# A nanobody interface with an HscB homolog

## The starting design

The starting design is a 126-residue nanobody (VHH) placed against a mostly helical surface of the co-chaperone HscB homolog from Motiliproteus. Every structure and outcome described here is computed, reflecting how a prediction sees the interface, and none is measured at the bench.

Target sequence: MAIEQNYFILFELPQQYQVDTALLSERYRALQKTLHPDRYAHKSEREQLQAVQASAHLNEALATLKSPLRRAAYLLSLKGVDTDVSHQTVSDGAFLMQQMMLREQLDDARHADDPFEALEELLEQLQGSEAELQQSLESQLQSDDPAVLSDALDNLRKLQFFDKLRHEIERVEDELDDL

Starting nanobody: EVQLVESGGGLVQPGGSLRLSCAASGRTARLQIMAWFRQAPGQEREFVAGISKWSVEPLYADSVRGRFTNSRDNSKNTLYLQMNSLRAEDTAVYYCAARRWSSSSDDFDPEDMDYWGQGTLVTVSS

The two are predicted to dock like this:
């Protein structure tokens, strides 16, 4: 197995945003079966270590391609875009304002007359914003134009924020169910 | 909580068509994934078709690709499975399943589903 291959080549998948995750999982299981420790029990310690390293590489490749946002970041990195969060600065004031307003809405929902209804409305609002960004991102990731890819990175960062907010909303819902 | 109720199963001849419905109620905006699974007698439950909020298009098992169409009516919180060109091997209990918003994966592993419907029987027979 060639560890240097990009993840799409490794799983014999088209290099694109949309991925057949059922096919990905099938190919992952087939590759992992060839690396199972039982097949290496009588081999050298070096060969056993190489199999463990290859298995870990497959796990990282699977985790990356199964996640739409990590997959998108990976696609950008293959096209030469720096996706390291530490190299990013705040660049969109309107989006920063939206972030602040959404977090305030989440805080307010805890104290609403019907907190679950308020959280549901917030989730529906996020869904509209996310759908628009996802559609743009899929189109942008087909391009090799650096300006288009820069816009794709901006959209990816917005989707990452919405994803984090959804997990926070789910956590708040779980806390309210425990009361 | 979320409740899923399937309907539309029945007896149909080979080559025929059926449309299954899954009505979702409760706190449904929290759902990331909705999917159809099926289980034939003596077999494990298998993925048929699914849709995720992260995907523009539904995913299909190879055995049904081109014959089945998965779609969602957001205004009614209802997932549909249009089954065309039905074959004897499509005979099974069909289940609707859903998963809450999770750590960004959009796979359709039955062990990760949070909610299941009761199932609706589809029989394809002469």
């Amino acid at each position: 197995m060639a560890i240097e291959q990009n993840y799409f080549i490794l799983f014999e998948l088209p290099q694109q945003y949309q991925v057949d995750t059922a096919l990905l999982s099938e190919r992952y299981r087939a590759l992992q079966k060839t690396l199972h420790p039982d097949r290496y029990a009588h081999k050298s310690e070096r060969e056993q270590l190489q199999a463990v390293q290859a298995s870990a590489h497959l796990n990282e490749a699977l985790a990356t391609l199964k996640s739409p946002l990590r997959r998108a970041a990976y696609l950008l990195s293959l096209k030469g875009v720096d996706t390291d969060v530490s190299h990013q600065t705040v660049s969109d004031g309107a989006f920063l304002m939206q972030q602040m307003m959404l977090r305030e809405q989440l805080d307010d929902a805890r104290h609403a007359d019907d907190p679950f209804e308020a959280l549901e409305e917030l989730l529906e609002q996020l869904q509209g914003s996310e759908a628009e960004l996802q559609q743009s991102l899929e189109s942008q990731l087909q391009s090799d134009d650096p300006a288009v890819l820069s816009d794709a990175l901006d959209n990816l960062r917005k989707l990452q924020f919405f994803d984090k907010l959804r997990h926070e909303i789910e956590r708040v819902e779980d806390e309210l169910d425990d009361l | 909580e979320v409740q899923l109720v399937e309907s539309g199963g029945g007896l149909v001849q080979p080559g025929g068509s059926l449309r299954l419905s899954c009505a979702a109620s409760g706190r449904t905006a929290r759902l990331q994934i909705m999917a159809w699974f099926r289980q034939a007698p003596g077999q494990e439950r298998e993925f048929v078709a699914g849709i995720s909020k992260w995907s523009v298009e539904p995913l299909y098992a190879d055995s049904v690709r081109g014959r089945f169409t998965n779609s969602r009516d957001n205004s009614k919180n209802t997932l549909y499975l249009q089954m065309n060109s039905l074959r004897a091997e499509d005979t099974a209990v069909y289940y609707c399943a859903a998963r809450r918003w999770s750590s960004s994966s959009d796979d359709f592993d039955p062990e990760d589903m949070d909610y299941w419907g009761q199932g609706t029987l589809v029989t394809v027979s002469s």

Numbering runs sequentially along each chain, without an antibody scheme. In CDR1, R27 rests on target F116 and pairs with target D177, the backbone of T28 and A29 hydrogen-bonds to target E120, and R30 forms a salt bridge with target E173. In CDR2, W54 lies against target P68, L69 and Q134, while L59 and the framework residue R65 meet target D20. CDR3 spans oppositely charged regions: R100 pairs with the target's E170 and D174, whereas D106 and D107 pair with its R71 and K66, respectively.

Each round makes one mutation in the parent, meaning the best design so far, and is judged against that parent.

## CDR3 and CDR2 around target P68

Round 1 makes D106E in CDR3, and the result is a predicted loss. In the parent, D106 forms a backbone-to-backbone hydrogen bond with target K66, sits against target P68 and makes a salt bridge with target R71. The variant cannot be placed on the target with confidence, so its contacts are unknown. Glutamate keeps the charge but adds a methylene group, which suggests that length matters here. The starting design remains the parent.

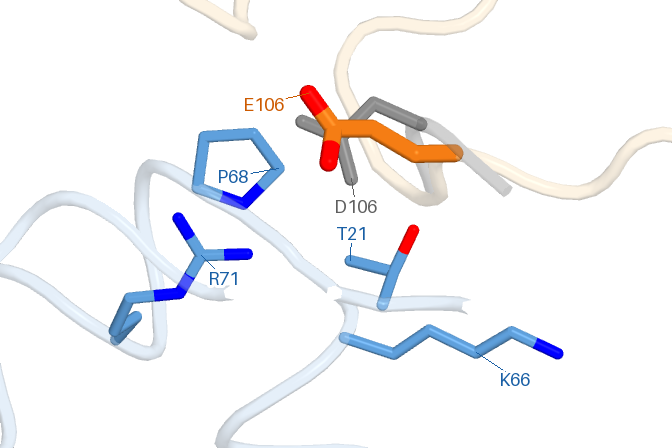
D106E near target T21, K66, P68 and R71, with the old side chain in gray, the new one in orange and target residues in blue. Dashes in these pictures mark polar contacts in a single prediction; the text follows the consensus of the predictions, so the two can differ.

In round 2, the CDR2 mutation S55F is predicted to be advantageous. The serine only grazes target Q18, whereas phenylalanine settles against target Y17 and Q18, plausibly filling surface that a small polar group leaves uncovered. Elsewhere, binder K53 gains packing and a hydrogen bond with target Q127, binder A29 reaches target E124, and binder S102 loses its backbone hydrogen bond to target H167. S55F is carried forward.

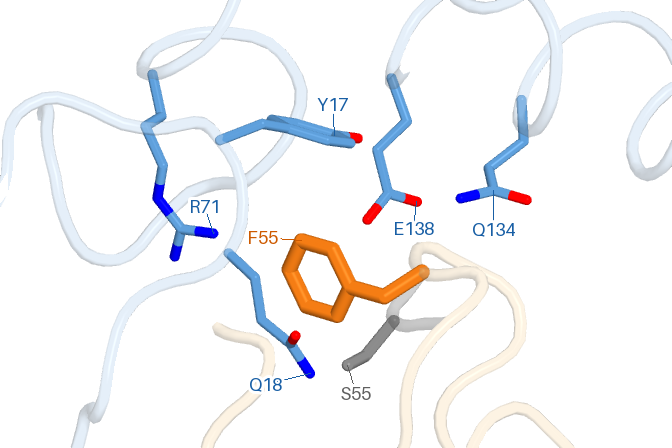
S55F shown with target Y17, Q18, R71, Q134 and E138.

## CDR1 and the acidic helices

Round 3 tests R30P, which brings a large predicted loss. The parent's R30 forms a salt bridge with target E173, and the variant has no dependable modelled position. Proline removes the charge, but it also lacks a backbone amide hydrogen and restricts the shape of the loop. This round alone cannot separate those effects, and the mutation is discarded.

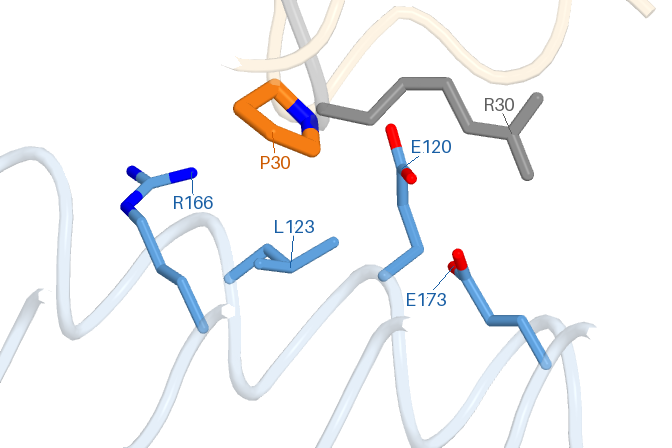
R30P, with the variant laid onto the earlier design's pose, beside target E120, L123, R166 and E173.

R27E, in round 4, is predicted to be severely damaging. In this parent, R27 lies along target F116 and E120; with glutamate, the arrangement of the complex becomes uncertain. A likely explanation is that the mutation puts negative charge into an already acidic neighbourhood and shortens the side chain available to cover the phenylalanine ring. R27 stays.

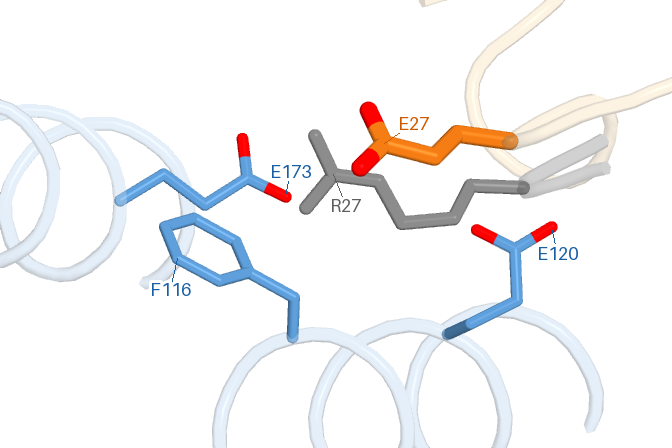
R27E shown with target F116, E120 and E173.

## The serine stretch of CDR3

Round 5 introduces S104L, and the predicted loss is large. The parent's serine makes only glancing contact with target K66 and S67, and the leucine variant yields no reliable placement. Such sparse contacts do not explain the result, though a branched, nonpolar side chain may not fit where the loop approaches the target. The parent is unchanged.

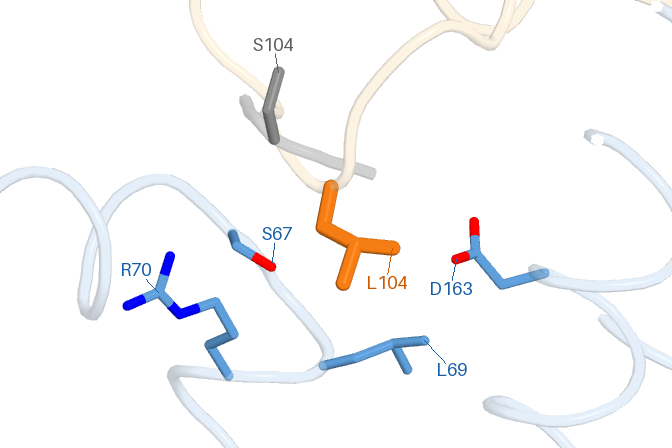
S104L shown with target S67, L69, R70 and D163.

S104W follows in round 6 and is predicted to be strongly damaging. The same light touch on target K66 and S67 again gives way to a complex that cannot be modelled confidently. With both an aliphatic and an aromatic replacement faring badly, the position seems to need a small or polar residue. Few contacts do not necessarily mean spare room, and S104 is retained.

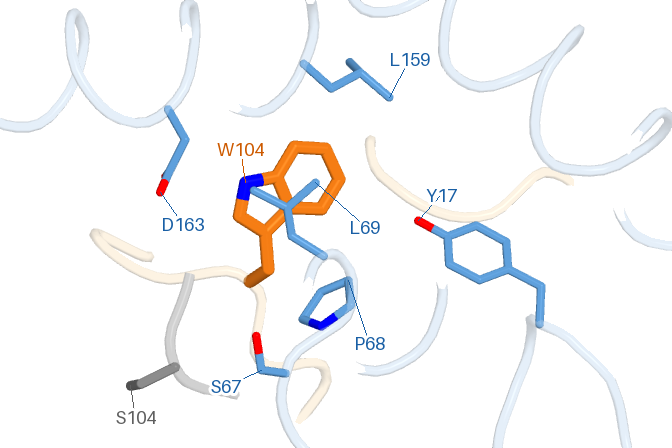
S104W, with the variant laid onto the earlier design's pose, among target Y17, S67, P68, L69, L159 and D163.

Round 7 makes S103R, a predicted gain. The serine has a backbone hydrogen bond with target S67 and a hydrogen bond with target D163, while the arginine merely brushes target H167, so the local contacts do not account for the improvement. Changes elsewhere may: binder F55 now reaches target P68, binder R100 gains a salt bridge with target D174, and binder W101 gains a backbone hydrogen bond with target E170, although binder A29 leaves target E124. The arginine may let the loop settle differently, or its charge may suit the acidic surroundings. It joins S55F in the parent.

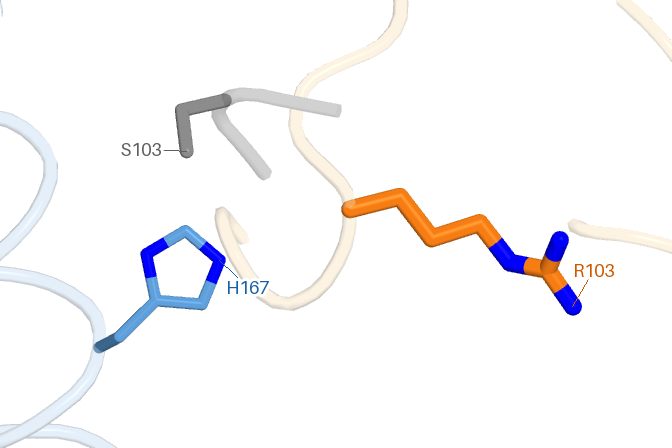
S103R near target H167, with the old binder laid onto the new pose.

In round 8, S105T is predicted to be advantageous. Serine hydrogen-bonds to the backbone of target K66, whereas threonine nestles against that residue, presumably helped by its extra methyl group. Binder L59 and R65 recover their contacts with target D20, and binder S102 regains its backbone hydrogen bond to target H167. Binder V56, meanwhile, loses contact with target Q135 and E138. The benefit may therefore come partly from a shift in how the nanobody sits. The parent now carries S55F, S103R and S105T.

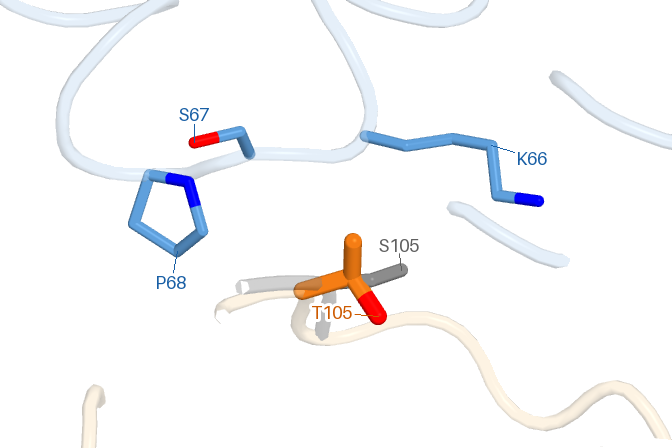
S105T shown with target K66, S67 and P68.

## Contacts near target D20, T21 and E173

Round 9 tries L59S in CDR2, which is predicted to be tolerated, with essentially no change. Leucine leans on target D20, while serine hardly reaches target D20 and T21. Binder R27 gains contact with target E120, and binder D62 comes near the similarly charged target E26. The leucine contact appears dispensable, but with no improvement the parent keeps L59.

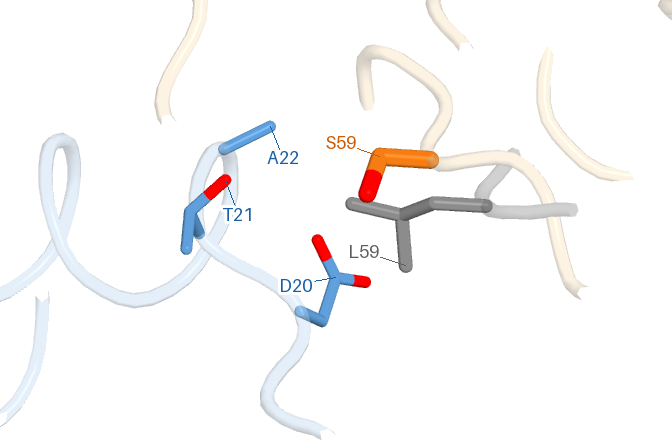
L59S shown with target D20, T21 and A22.

Round 10 applies D106E to the present parent and gives a predicted loss. This time the variant can be placed, and glutamate preserves the aspartate's interactions: backbone hydrogen bonds with target T21 and K66, packing against target P68 and the salt bridge to target R71. The only contact lost is between neighbouring binder D107 and target T21. The longer side chain may nudge the loop, although the contacts explain little. Aspartate is preferred in both backgrounds and stays.

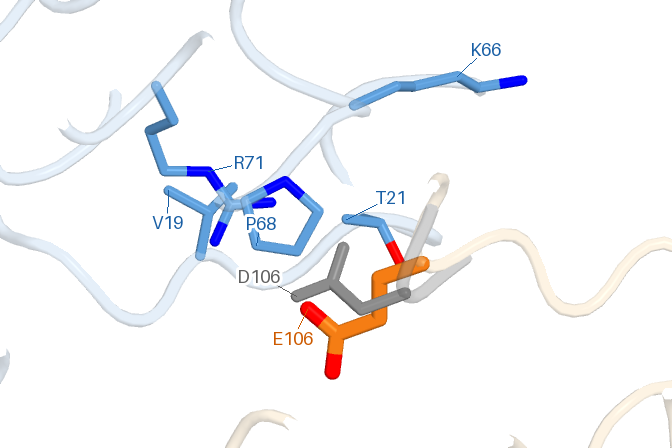
D106E shown with target V19, T21, K66, P68 and R71.

For R30S in round 11, the predicted outcome is neutral. The salt bridge with target E173 disappears, leaving serine in faint contact with target L123, E170 and E173. Since this parent tolerates losing the charge, the damage from R30P more probably arises from proline's effect on the backbone, though the two mutations are made in different parents. R30S is not adopted.

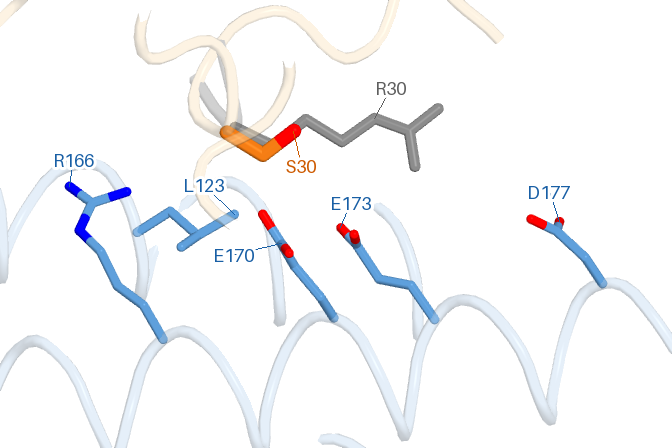
R30S shown with target L123, R166, E170, E173 and D177.

## CDR2 and CDR3 between target Y17 and E170

Round 12 makes W101E in CDR3, which is predicted to be damaging. Tryptophan lies against target R166, hydrogen-bonds to target D163 and has a backbone hydrogen bond with target E170. Glutamate forms a salt bridge with target R166 but also sits close to the negative charge of target D163. Further salt bridges link binder K53 to target E130 and binder R100 to target E170, while binder K53 and F55 lose their packing with target Q127 and P68, respectively. The added ion pairs apparently do not compensate for the lost packing and nearby repulsion, so W101 remains.

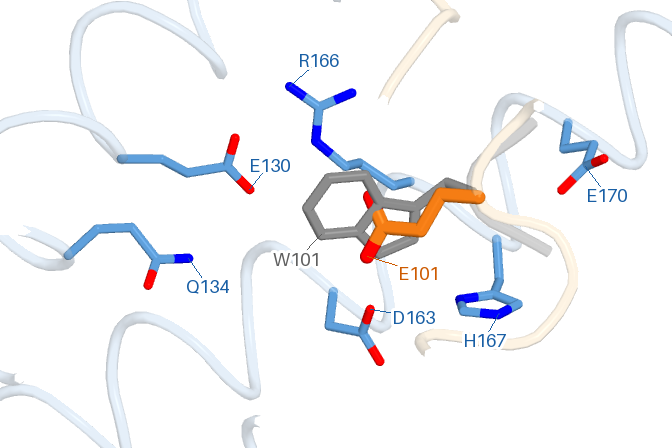
W101E shown with target E130, Q134, D163, R166, H167 and E170.

A large predicted loss follows F55M in round 13. Phenylalanine covers target Y17, Q18 and P68, but methionine scarcely meets target Q18. Binder E57, W101 and S104 lose hydrogen bonds with target Q18, E170 and H167, respectively, despite new contacts from binder W54 to target Q18 and from binder R100 to target E170. Together with the serine comparison, this suggests that a broad, rigid ring suits the patch and that hydrophobicity alone is insufficient. F55 is kept.

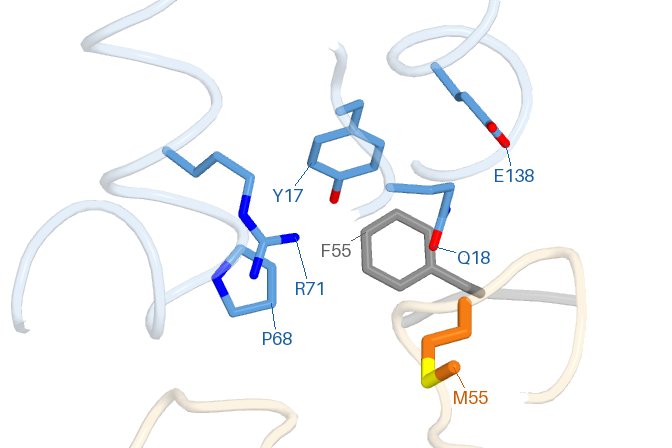
F55M shown with target Y17, Q18, P68, R71 and E138.

Round 14 tests S104D, predicted to be strongly damaging. In this parent, S104 has a backbone hydrogen bond with target S67 and hydrogen-bonds to target D163 and H167. Aspartate keeps the backbone bond and adds another to target S67, but gives up the other partners and brings its negative charge near target D163. Considering leucine and tryptophan as well, the site appears to favor a small, uncharged hydrogen-bond donor. The serine stays.

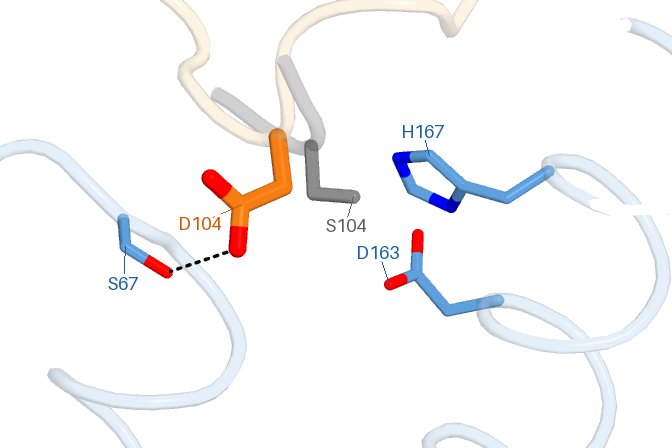
S104D shown with target S67, D163 and H167.

In round 15, the CDR2 mutation W54L produces a large predicted loss. Tryptophan spans target P68, L69 and Q134, while the leucine variant has no trustworthy placement. Leucine is probably too small to bridge the same surface, and the mutation is discarded.

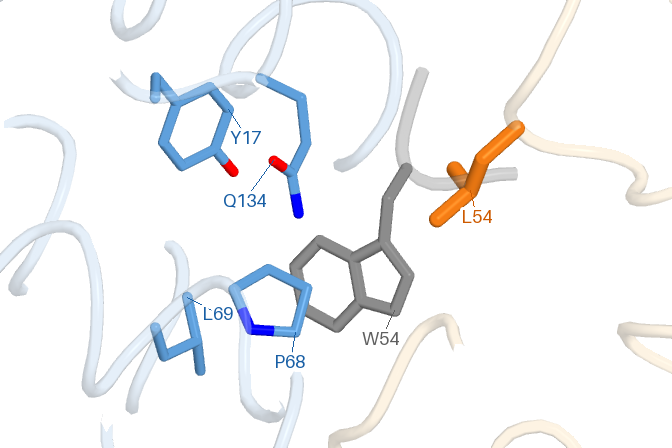
W54L shown with target Y17, P68, L69 and Q134.

## The resulting interface

The best design overall carries S55F, S103R and S105T. It represents a large predicted gain over the start and its interface is modelled with confidence, although whether it really binds is unknown.

Final nanobody: EVQLVESGGGLVQPGGSLRLSCAASGRTARLQIMAWFRQAPGQEREFVAGISKWFVEPLYADSVRGRFTNSRDNSKNTLYLQMNSLRAEDTAVYYCAARRWSRSTDDFDPEDMDYWGQGTLVTVSS

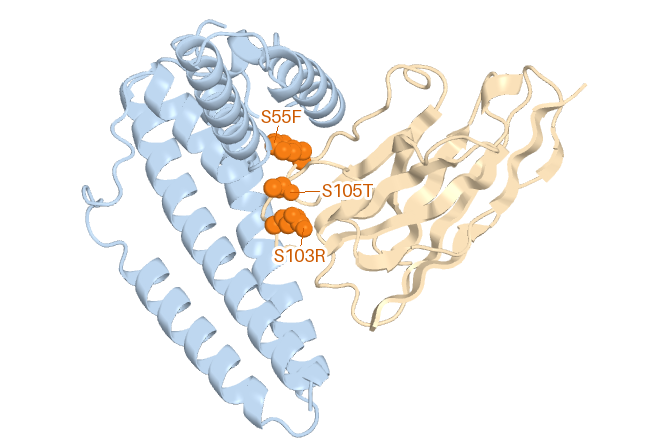
The whole final complex, with the target in pale blue, the binder in pale orange and side chains that differ from the start as orange spheres.

The predictions favor large aromatic side chains at binder positions 54 and 55, covering target Y17, Q18, P68, L69 and Q134, and tryptophan at 101 against target R166. In the rest of CDR3 they favor serine at 104 for hydrogen bonding to target D163 and H167, threonine at 105 against target K66, and the short aspartate at 106 paired with target R71. Arginine is preferred to serine at 103, despite little direct contact, and to glutamate at 27, beside target F116. Binder positions 30 and 59 each accept serine, so their side-chain contacts seem less important.

The predictions argue against proline at binder position 30, bulk at 104, a longer acid at 106, and exchanging the CDR2 rings for aliphatic side chains. They also disfavor negative charge at 27, 101 and 104, where the target presents acidic residues of its own.